Researcher: How does a binder cover greasy patches on a surface while also accommodating the charged side chains beside them? That is the problem posed by this site on the dimethyl sulfoxide reductase transcriptional activator of Haloferax volcanii.

The target sequence is: MADSTSGVAEAKADTLREQHLQLLLEIEPAKRCSCPLAGPDSAVEDVHTQLDGDVCHAEVTVGDGDASKVVHATTSVGDDCLCRAFAEFECVPRIRRADGECIVVETYLSDRAVITDLVERLDELTERVCLRRLTSDGRGDSTESKTATIDLSSLTAKQREAALIAVHHGYYETPRRTELATLAEALGISKSALSQRLNAVEAKLATAVFDSE

The starting 73-residue minibinder is: PTRKEKIAAFAKEIKKVFEMFEGYEQKEQKSLAIYLMTDLLTVRARRVGLPVSEEHYKKFKGIARKLMDLILN

Folding the sequences together gives this model.
């Protein structure tokens, strides 16, 4: 049994809780985000933030390997603050990198359901949230979960090929590693044909779930 | 909205959930990722007005497994 204290004199931690889930997110901030890490101009690493009401204090590591330095920044934040969103779910965001278009955040949690709620909240506040890693110290589910077979026979070979190539070339990543035009050229088809194939894949998956009833 | 329109809206949510996982890297945690994707699909279906029965949940897990196979292979 251990207690830890890091705040004001009257505050004490009641317990220490093991956080056995590690989540690594890549976040594309909203265009109107007030967070200074959403700005376009510089890549930074190892950002540490602390909120004091509507004021965010950040220590930011900048520099090239041998000559790094820590810069202190203070800014006003509103209801669209990403760090406040993490706090709503008792998560501490550890910002590993930010480059104006993408913020890489690591956090630790104890419950998968909290991850679902956090991701849904972040998706409301940002342009895009992508899950890159989800690590658990716990064993995988020892009880086999039931899975229903989804009939994909309605997808054409061309539709399956388009989906596979889009995934492998990073079309769905944030930031995208490729453009629709580039992907279409690799497949030897028009942009419109590729777009139609990918839209058809998505529609057939939804239909297979609800129309097979 | 009609049921057909709700299904079309859900198809767009499948795309968004897939985009959340496309960069996922850890093959050894595939089962956990499948569960998380299944939960997100469930929330998104309900949000567009589609009911989620136990049979729907099993089908969402099947979708999640196939999408994770694409992402990790």
């Amino acid at each position: 049994m251990a207690d830890s204290t890091s705040g004001v004199a009257e505050a004490k931690a009641d317990t220490l809780r093991e956080q056995h889930l590690q989540l690594l997110l890549e976040i594309e901030p909203a265009k109107r985000c007030s967070c200074p890490l959403a700005g376009p101009d510089s890549a930074v690493e190892d950002v540490h933030t602390q909120l004091d009401g509507d004021v965010c204090h950040a220590e930011v590591t900048v520099g090239d390997g041998d000559a790094s330095k820590v810069v202190h920044a203070t800014t006003s934040v509103g209801d669209d603050c990403l760090c406040r969103a993490f706090a709503e779910f008792e998560c501490v965001p550890r910002i590993r990198r930010a480059d104006g278009e993408c913020i890489v955040v690591e956090t630790y949690l104890s419950d998968r359901a909290v991850i679902t709620d956090l991701v849904e909240r972040l998706d409301e506040l940002t342009e895009r949230v992508c899950l890159r890693r989800l690590t658990s110290d716990g064993r995988g589910d020892s009880t086999e979960s039931k899975t229903a077979t989804i009939d994909l026979s309605s997808l054409t070979a061309k539709q399956r090929e388009a989906a596979l190539i889009a995934v492998h070339h990073g079309y769905y990543e944030t930031p995208r590693r490729t453009e629709l035009a580039t992907l279409a050229e690799a497949l030897g088809i028009s942009k419109s044909a590729l777009s139609q194939r990918l839209n058809a894949v998505e529609a057939k998956l939804a239909t297979a779930v609800f129309d097979s009833e | 909205p009609t049921r057909k329109e709700k299904i079309a809206a859900f198809a767009k949510e499948i795309k968004k959930v897939f985009e959340m996982f496309e960069g996922y890297e850890q093959k050894e945690q595939k089962s956990l990722a499948i569960y998380l994707m299944t939960d997100l699909l469930t929330v998104r279906a309900r949000r567009v007005g589609l009911p989620v029965s136990e049979e729907h949940y099993k089908k969402f897990k099947g979708i999640a497994r196939k999408l994770m196979d694409l992402i990790l292979n």

Modeller: Every structure and binding effect here comes from computation rather than experiment. The binder's first helix touches target Y172, A206 and F210, and the following loop runs along the target strand around R132. Its second helix faces target R112 through D123, while its third meets target I150, L152 and V209.

Researcher: What does R44S do in the binder's second helix?

Modeller: It is predicted to be neutral, so the start remains the running best. Serine gives up salt bridges to target E120 and D123 without a lasting replacement, suggesting those bridges are dispensable.

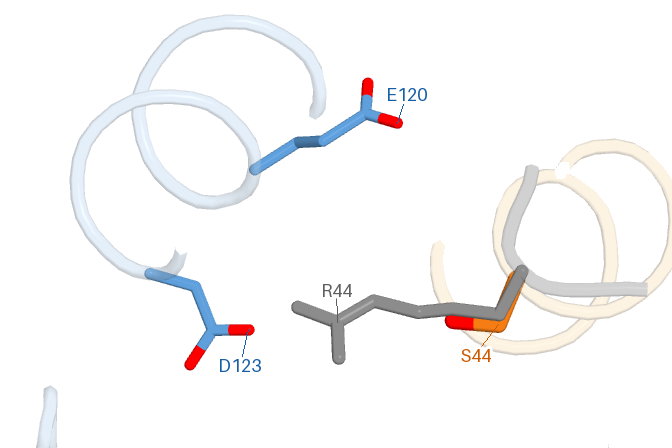
R44S is shown beside target E120 and D123, with the old side chain gray, the new one orange and target residues blue. Here and below, any dashes link polar atoms that lie close in one sampled model; a bond that most other predictions lack is treated as absent in the text.

Researcher: And A45V/K66I, in the second and third helices?

Modeller: That mutant ranks far lower and is dropped. Originally, binder A45 touches target F210 and binder K66 touches target L152. The mutant cannot be placed reliably, so its contacts offer no explanation.

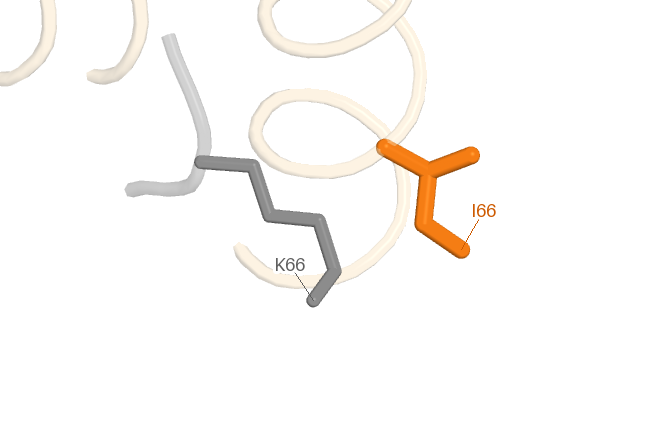
K66I is shown with the old binder overlaid on the new pose and no target residue close enough to draw.

Researcher: What about E22A, at the end of the first helix?

Modeller: It is predicted to bind far better and becomes the running best. The glutamate hydrogen-bonds to the backbone of target Y172 and E173, but puts its negative charge near E173's. Alanine still touches both residues, so relief from repulsion probably outweighs the lost bonds.

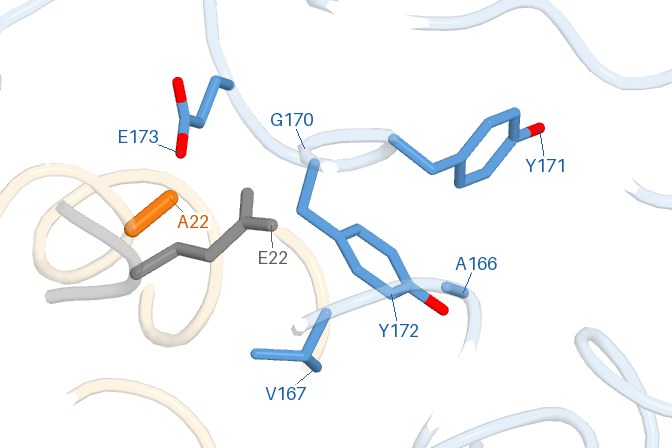
E22A is shown with target V167, G170, Y172 and E173.

Researcher: How does G23W/R47F fare?

Modeller: It underperforms in silico and is set aside. Tryptophan in the loop reaches target C130 and E173, where glycine only grazed L131 and R132, but binder Y24 loses its hold on target L134. Phenylalanine forfeits the second helix's R47 salt bridge to target E120. Either edit could be responsible.

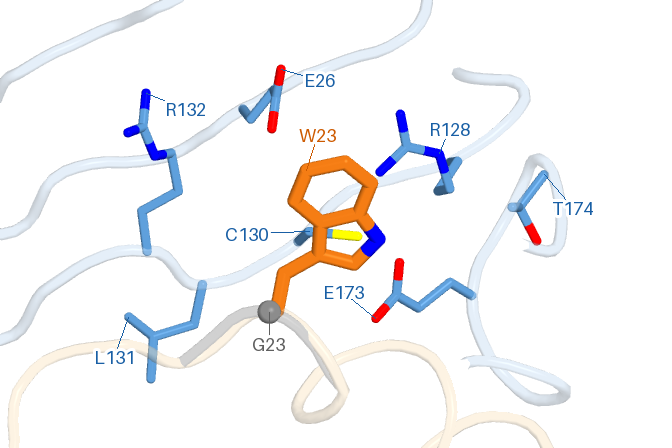
G23W is shown with target C130, L131, R132 and E173.

Researcher: And R3I/Y35Q, in the first and second helices?

Modeller: This mutant ranks far worse and is discarded. Beforehand, binder R3 hydrogen-bonds to the backbone of target F210, and binder Y35 rests against target R112 and E144. The new pose is too uncertain to reveal a cause.

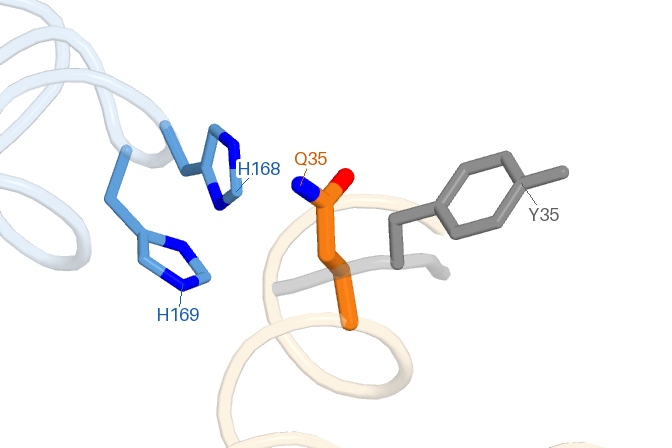
Y35Q is shown near target H168 and H169, with the old binder overlaid on the new pose.

Researcher: What happens with Q26N/Q29N in the loop?

Modeller: It ranks slightly higher and becomes the running best. The shorter amide at 26 keeps a hydrogen bond to target T135, adds one to the L134 backbone and touches R133. Position 29 loses its bond to the target S136 backbone. The trade may be mildly favorable.

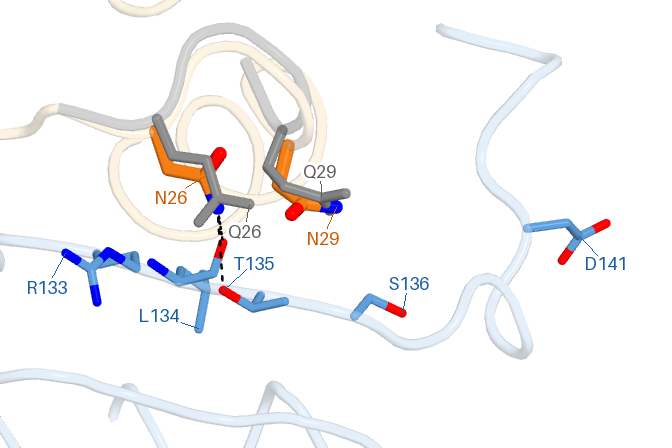
Q26N/Q29N is shown along target R133, L134, T135 and S136.

Researcher: And reversing just one, with N26Q?

Modeller: The ranking hardly moves, so N26 stays. Glutamine exchanges the bonds to target L134 and T135 for one to R133. Either amide seems acceptable beside this strand.

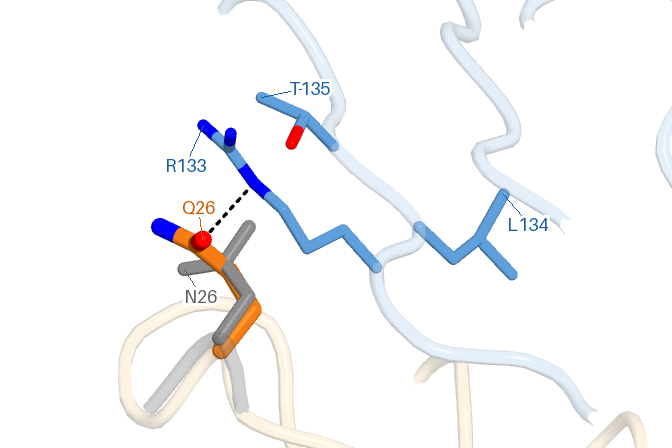
N26Q is shown with target R133, L134 and T135.

Researcher: What does A22S/D39Q do?

Modeller: It is predicted to be neutral and is not kept. Serine restores hydrogen bonds to the backbone of target Y172 and E173 without a charge, while glutamine in the second helix sits more fully against target T116. This fits charge mattering more than hydrogen bonding at binder position 22.

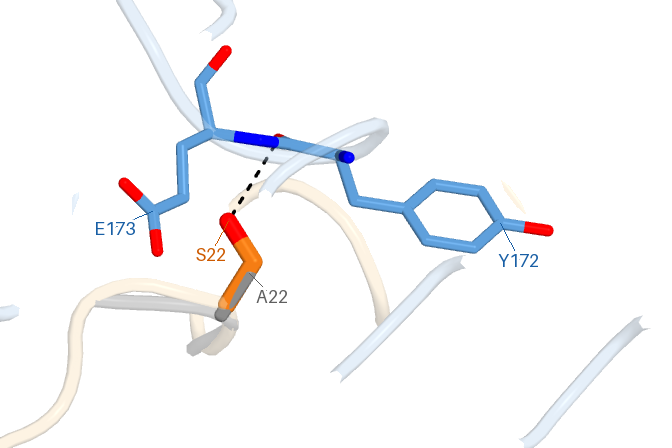
A22S is shown with target Y172 and E173.

Researcher: How about N26Q/K66W?

Modeller: It outperforms the running best in silico and replaces it. Lysine touches target L152, whereas tryptophan spans L152, L155, V201 and L205. Binder Q26 touches target R133 but loses the asparagine's hydrogen bonds. Since N26Q alone is neutral, the gain probably comes from the large ring covering this hydrophobic patch.

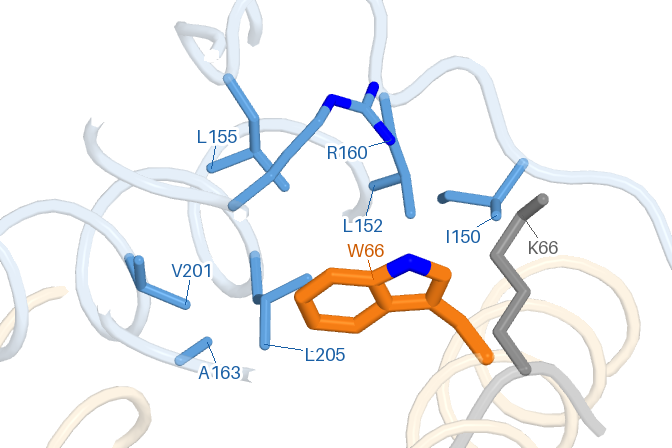
K66W is shown among target L152, L155, V201 and L205.

Researcher: And K15F/Y35N?

Modeller: It ranks about level and is not adopted. Phenylalanine in the first helix keeps target Y172 and E202, adds V201 and removes a positive charge near R176. Asparagine keeps target R112 but swaps backbone bonds at T143 and S145 for a bond to S142. Gains and losses may cancel.

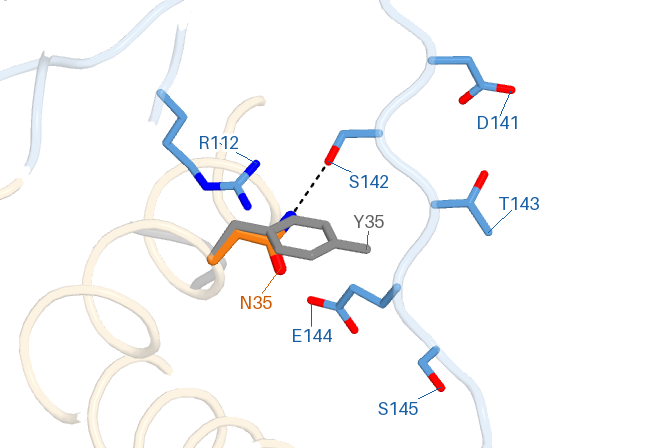
Y35N is shown with target R112 and the D141 to S145 loop.

Researcher: What about L36F/I71L, in the second and third helices?

Modeller: Predicted binding is about the same, so the running best stands. Phenylalanine retains target I115 while trading T116 and L131 for R112 and L134. Leucine at 71 makes fuller contact with target V167. Both positions apparently tolerate another hydrophobic shape.

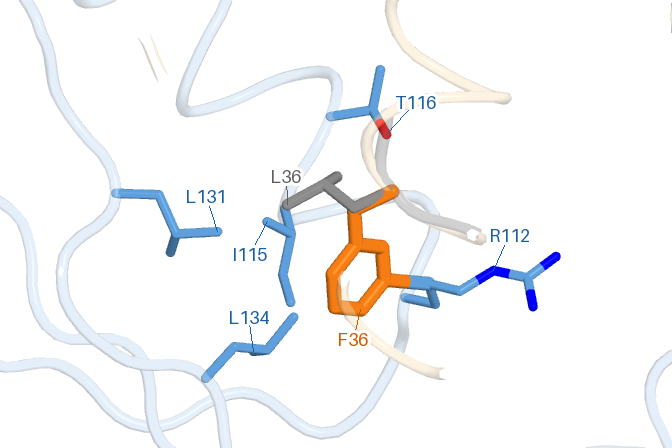
L36F is shown with target R112, I115, T116, L131 and L134.

Researcher: How does E25I/L32D compare?

Modeller: It ranks similarly and is left behind. The loop isoleucine loses a salt bridge to target R133 but keeps the backbone pairing with R132, which needs no particular side chain. Aspartate in the second helix still touches target L134 and now hydrogen-bonds to S136.

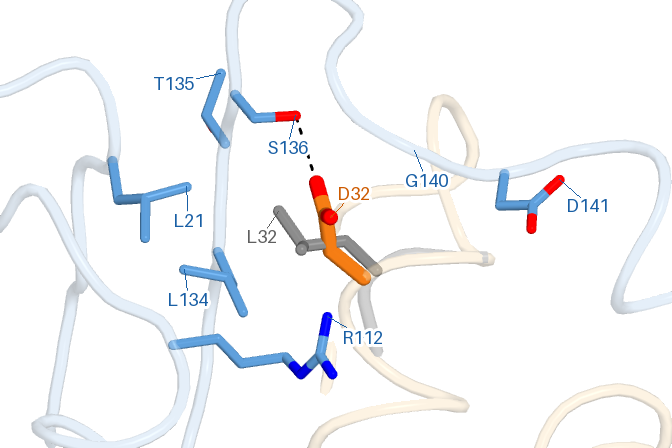
L32D is shown with target L134, T135 and S136.

Researcher: And R3V/G23S?

Modeller: The pair is predicted to be neutral and is not retained. Valine loses the bond to the target F210 backbone, while serine preserves the loop's backbone bond to target R132. Binder R3 therefore looks nonessential.

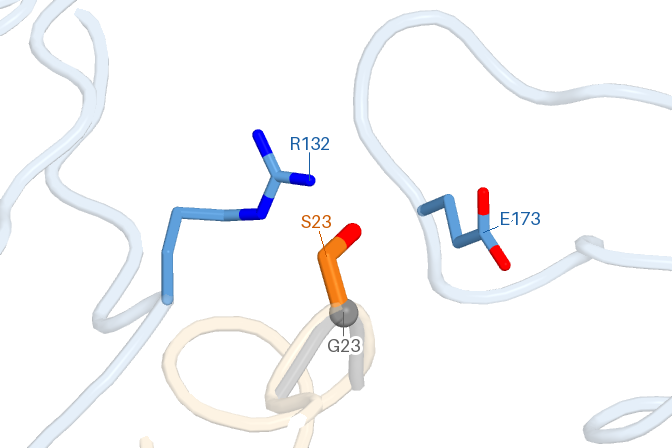
G23S is shown with target R132 and E173.

Researcher: What does I63V/R65E do in the third helix?

Modeller: It performs comparably in silico, leaving the running best unchanged. The smaller valine keeps target L205 but loses I150 and V209, and the charge reversal removes a salt bridge to target E144. The contacts don't explain why this costs so little.

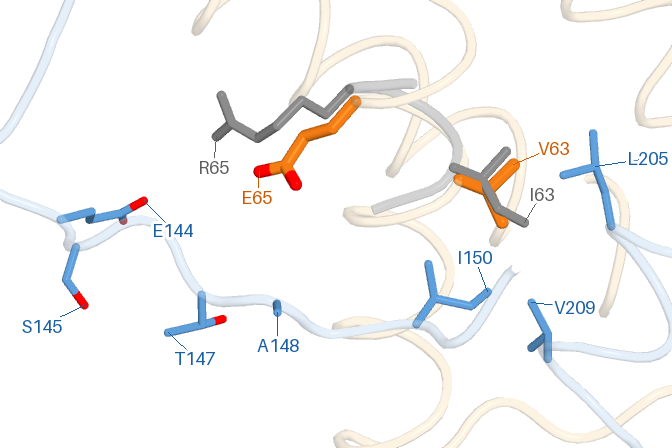
I63V/R65E is shown with target E144, I150, L205 and V209.

Researcher: And F18L, in the first helix?

Modeller: It ranks about the same, so F18 stays. Leucine loses target V167 but still meets Y172, suggesting an aromatic ring is optional here.

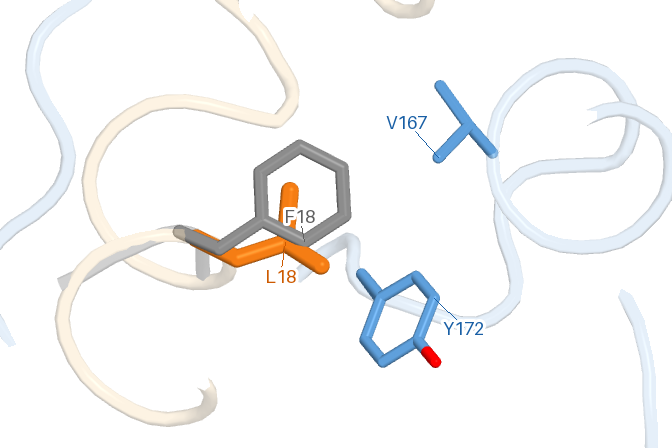
F18L is shown with target V167 and Y172.

Researcher: What about F60A, in the third helix?

Modeller: This edit is predicted to be neutral and is not carried forward. Phenylalanine lies against target V209 and F210, while alanine only brushes V209. Binder F10 gains contact with V209, which may compensate.

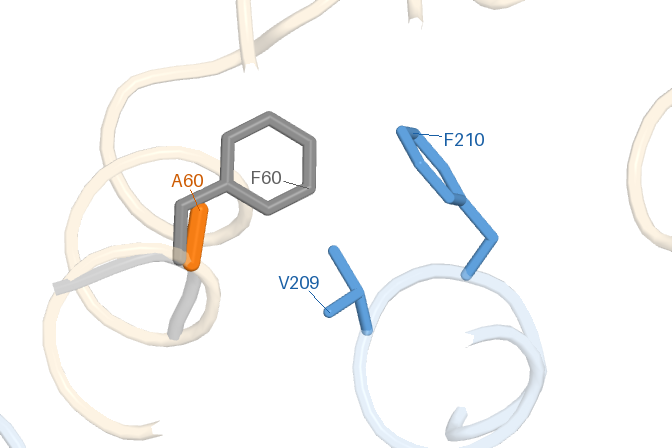
F60A is shown with target V209 and F210.

Researcher: How does K58F/K59I fare in that helix?

Modeller: It is predicted to bind worse and is rejected. Phenylalanine settles against target A148, which lysine only skimmed, and isoleucine keeps target I150 and V209. Elsewhere, binder I7 loses target T207 and binder K15 loses target Y172. The first helix may shift, but neither edit can be singled out.

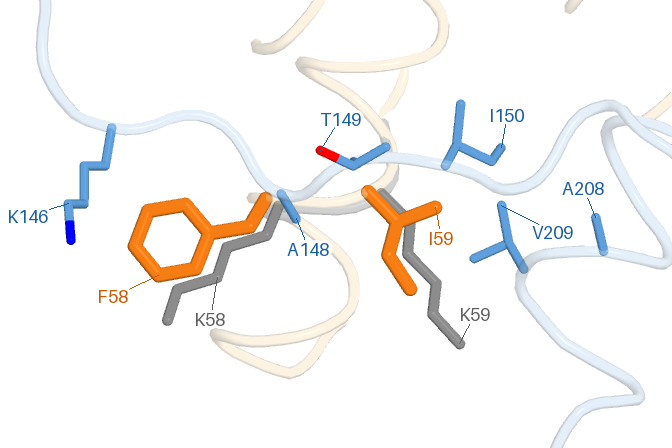
K58F/K59I is shown with target A148, T149, I150 and V209.

Researcher: Which design ranks highest overall?

Modeller: The one carrying E22A/Q29N/K66W, with position 26 back to glutamine. It ranks far better than the start, and its interface is predicted with confidence.

Its sequence is: PTRKEKIAAFAKEIKKVFEMFAGYEQKENKSLAIYLMTDLLTVRARRVGLPVSEEHYKKFKGIARWLMDLILN

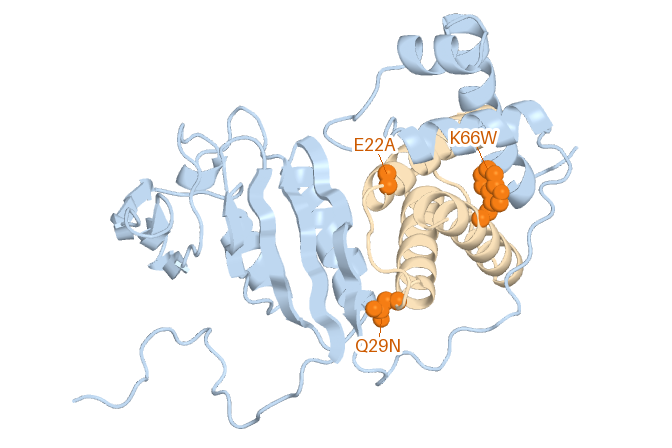
The final complex is shown with the target pale blue, the binder pale orange and the E22A/Q29N/K66W side chains as orange spheres.

Researcher: So what does this target want from a binder?

Modeller: The predictions favor a small, uncharged residue at binder position 22, beside target E173, and tryptophan at 66, against target L152, L155, V201 and L205. Either amide suits binder position 26, with at most a slight preference for asparagine at 29.

The rest of the modelled interface rests on nonpolar binder residues 7, 10 and 14 around target A206, and 36 and 40 along the target helix around T116, with backbone bonds from binder 20 and 25 to the target strand. Several salt bridges appear expendable.

The predictions argue against an acid at binder position 22. They also disfavor G23W/R47F and K58F/K59I, and strongly disfavor A45V/K66I and R3I/Y35Q, though these warnings apply to the pairs rather than to any single edit.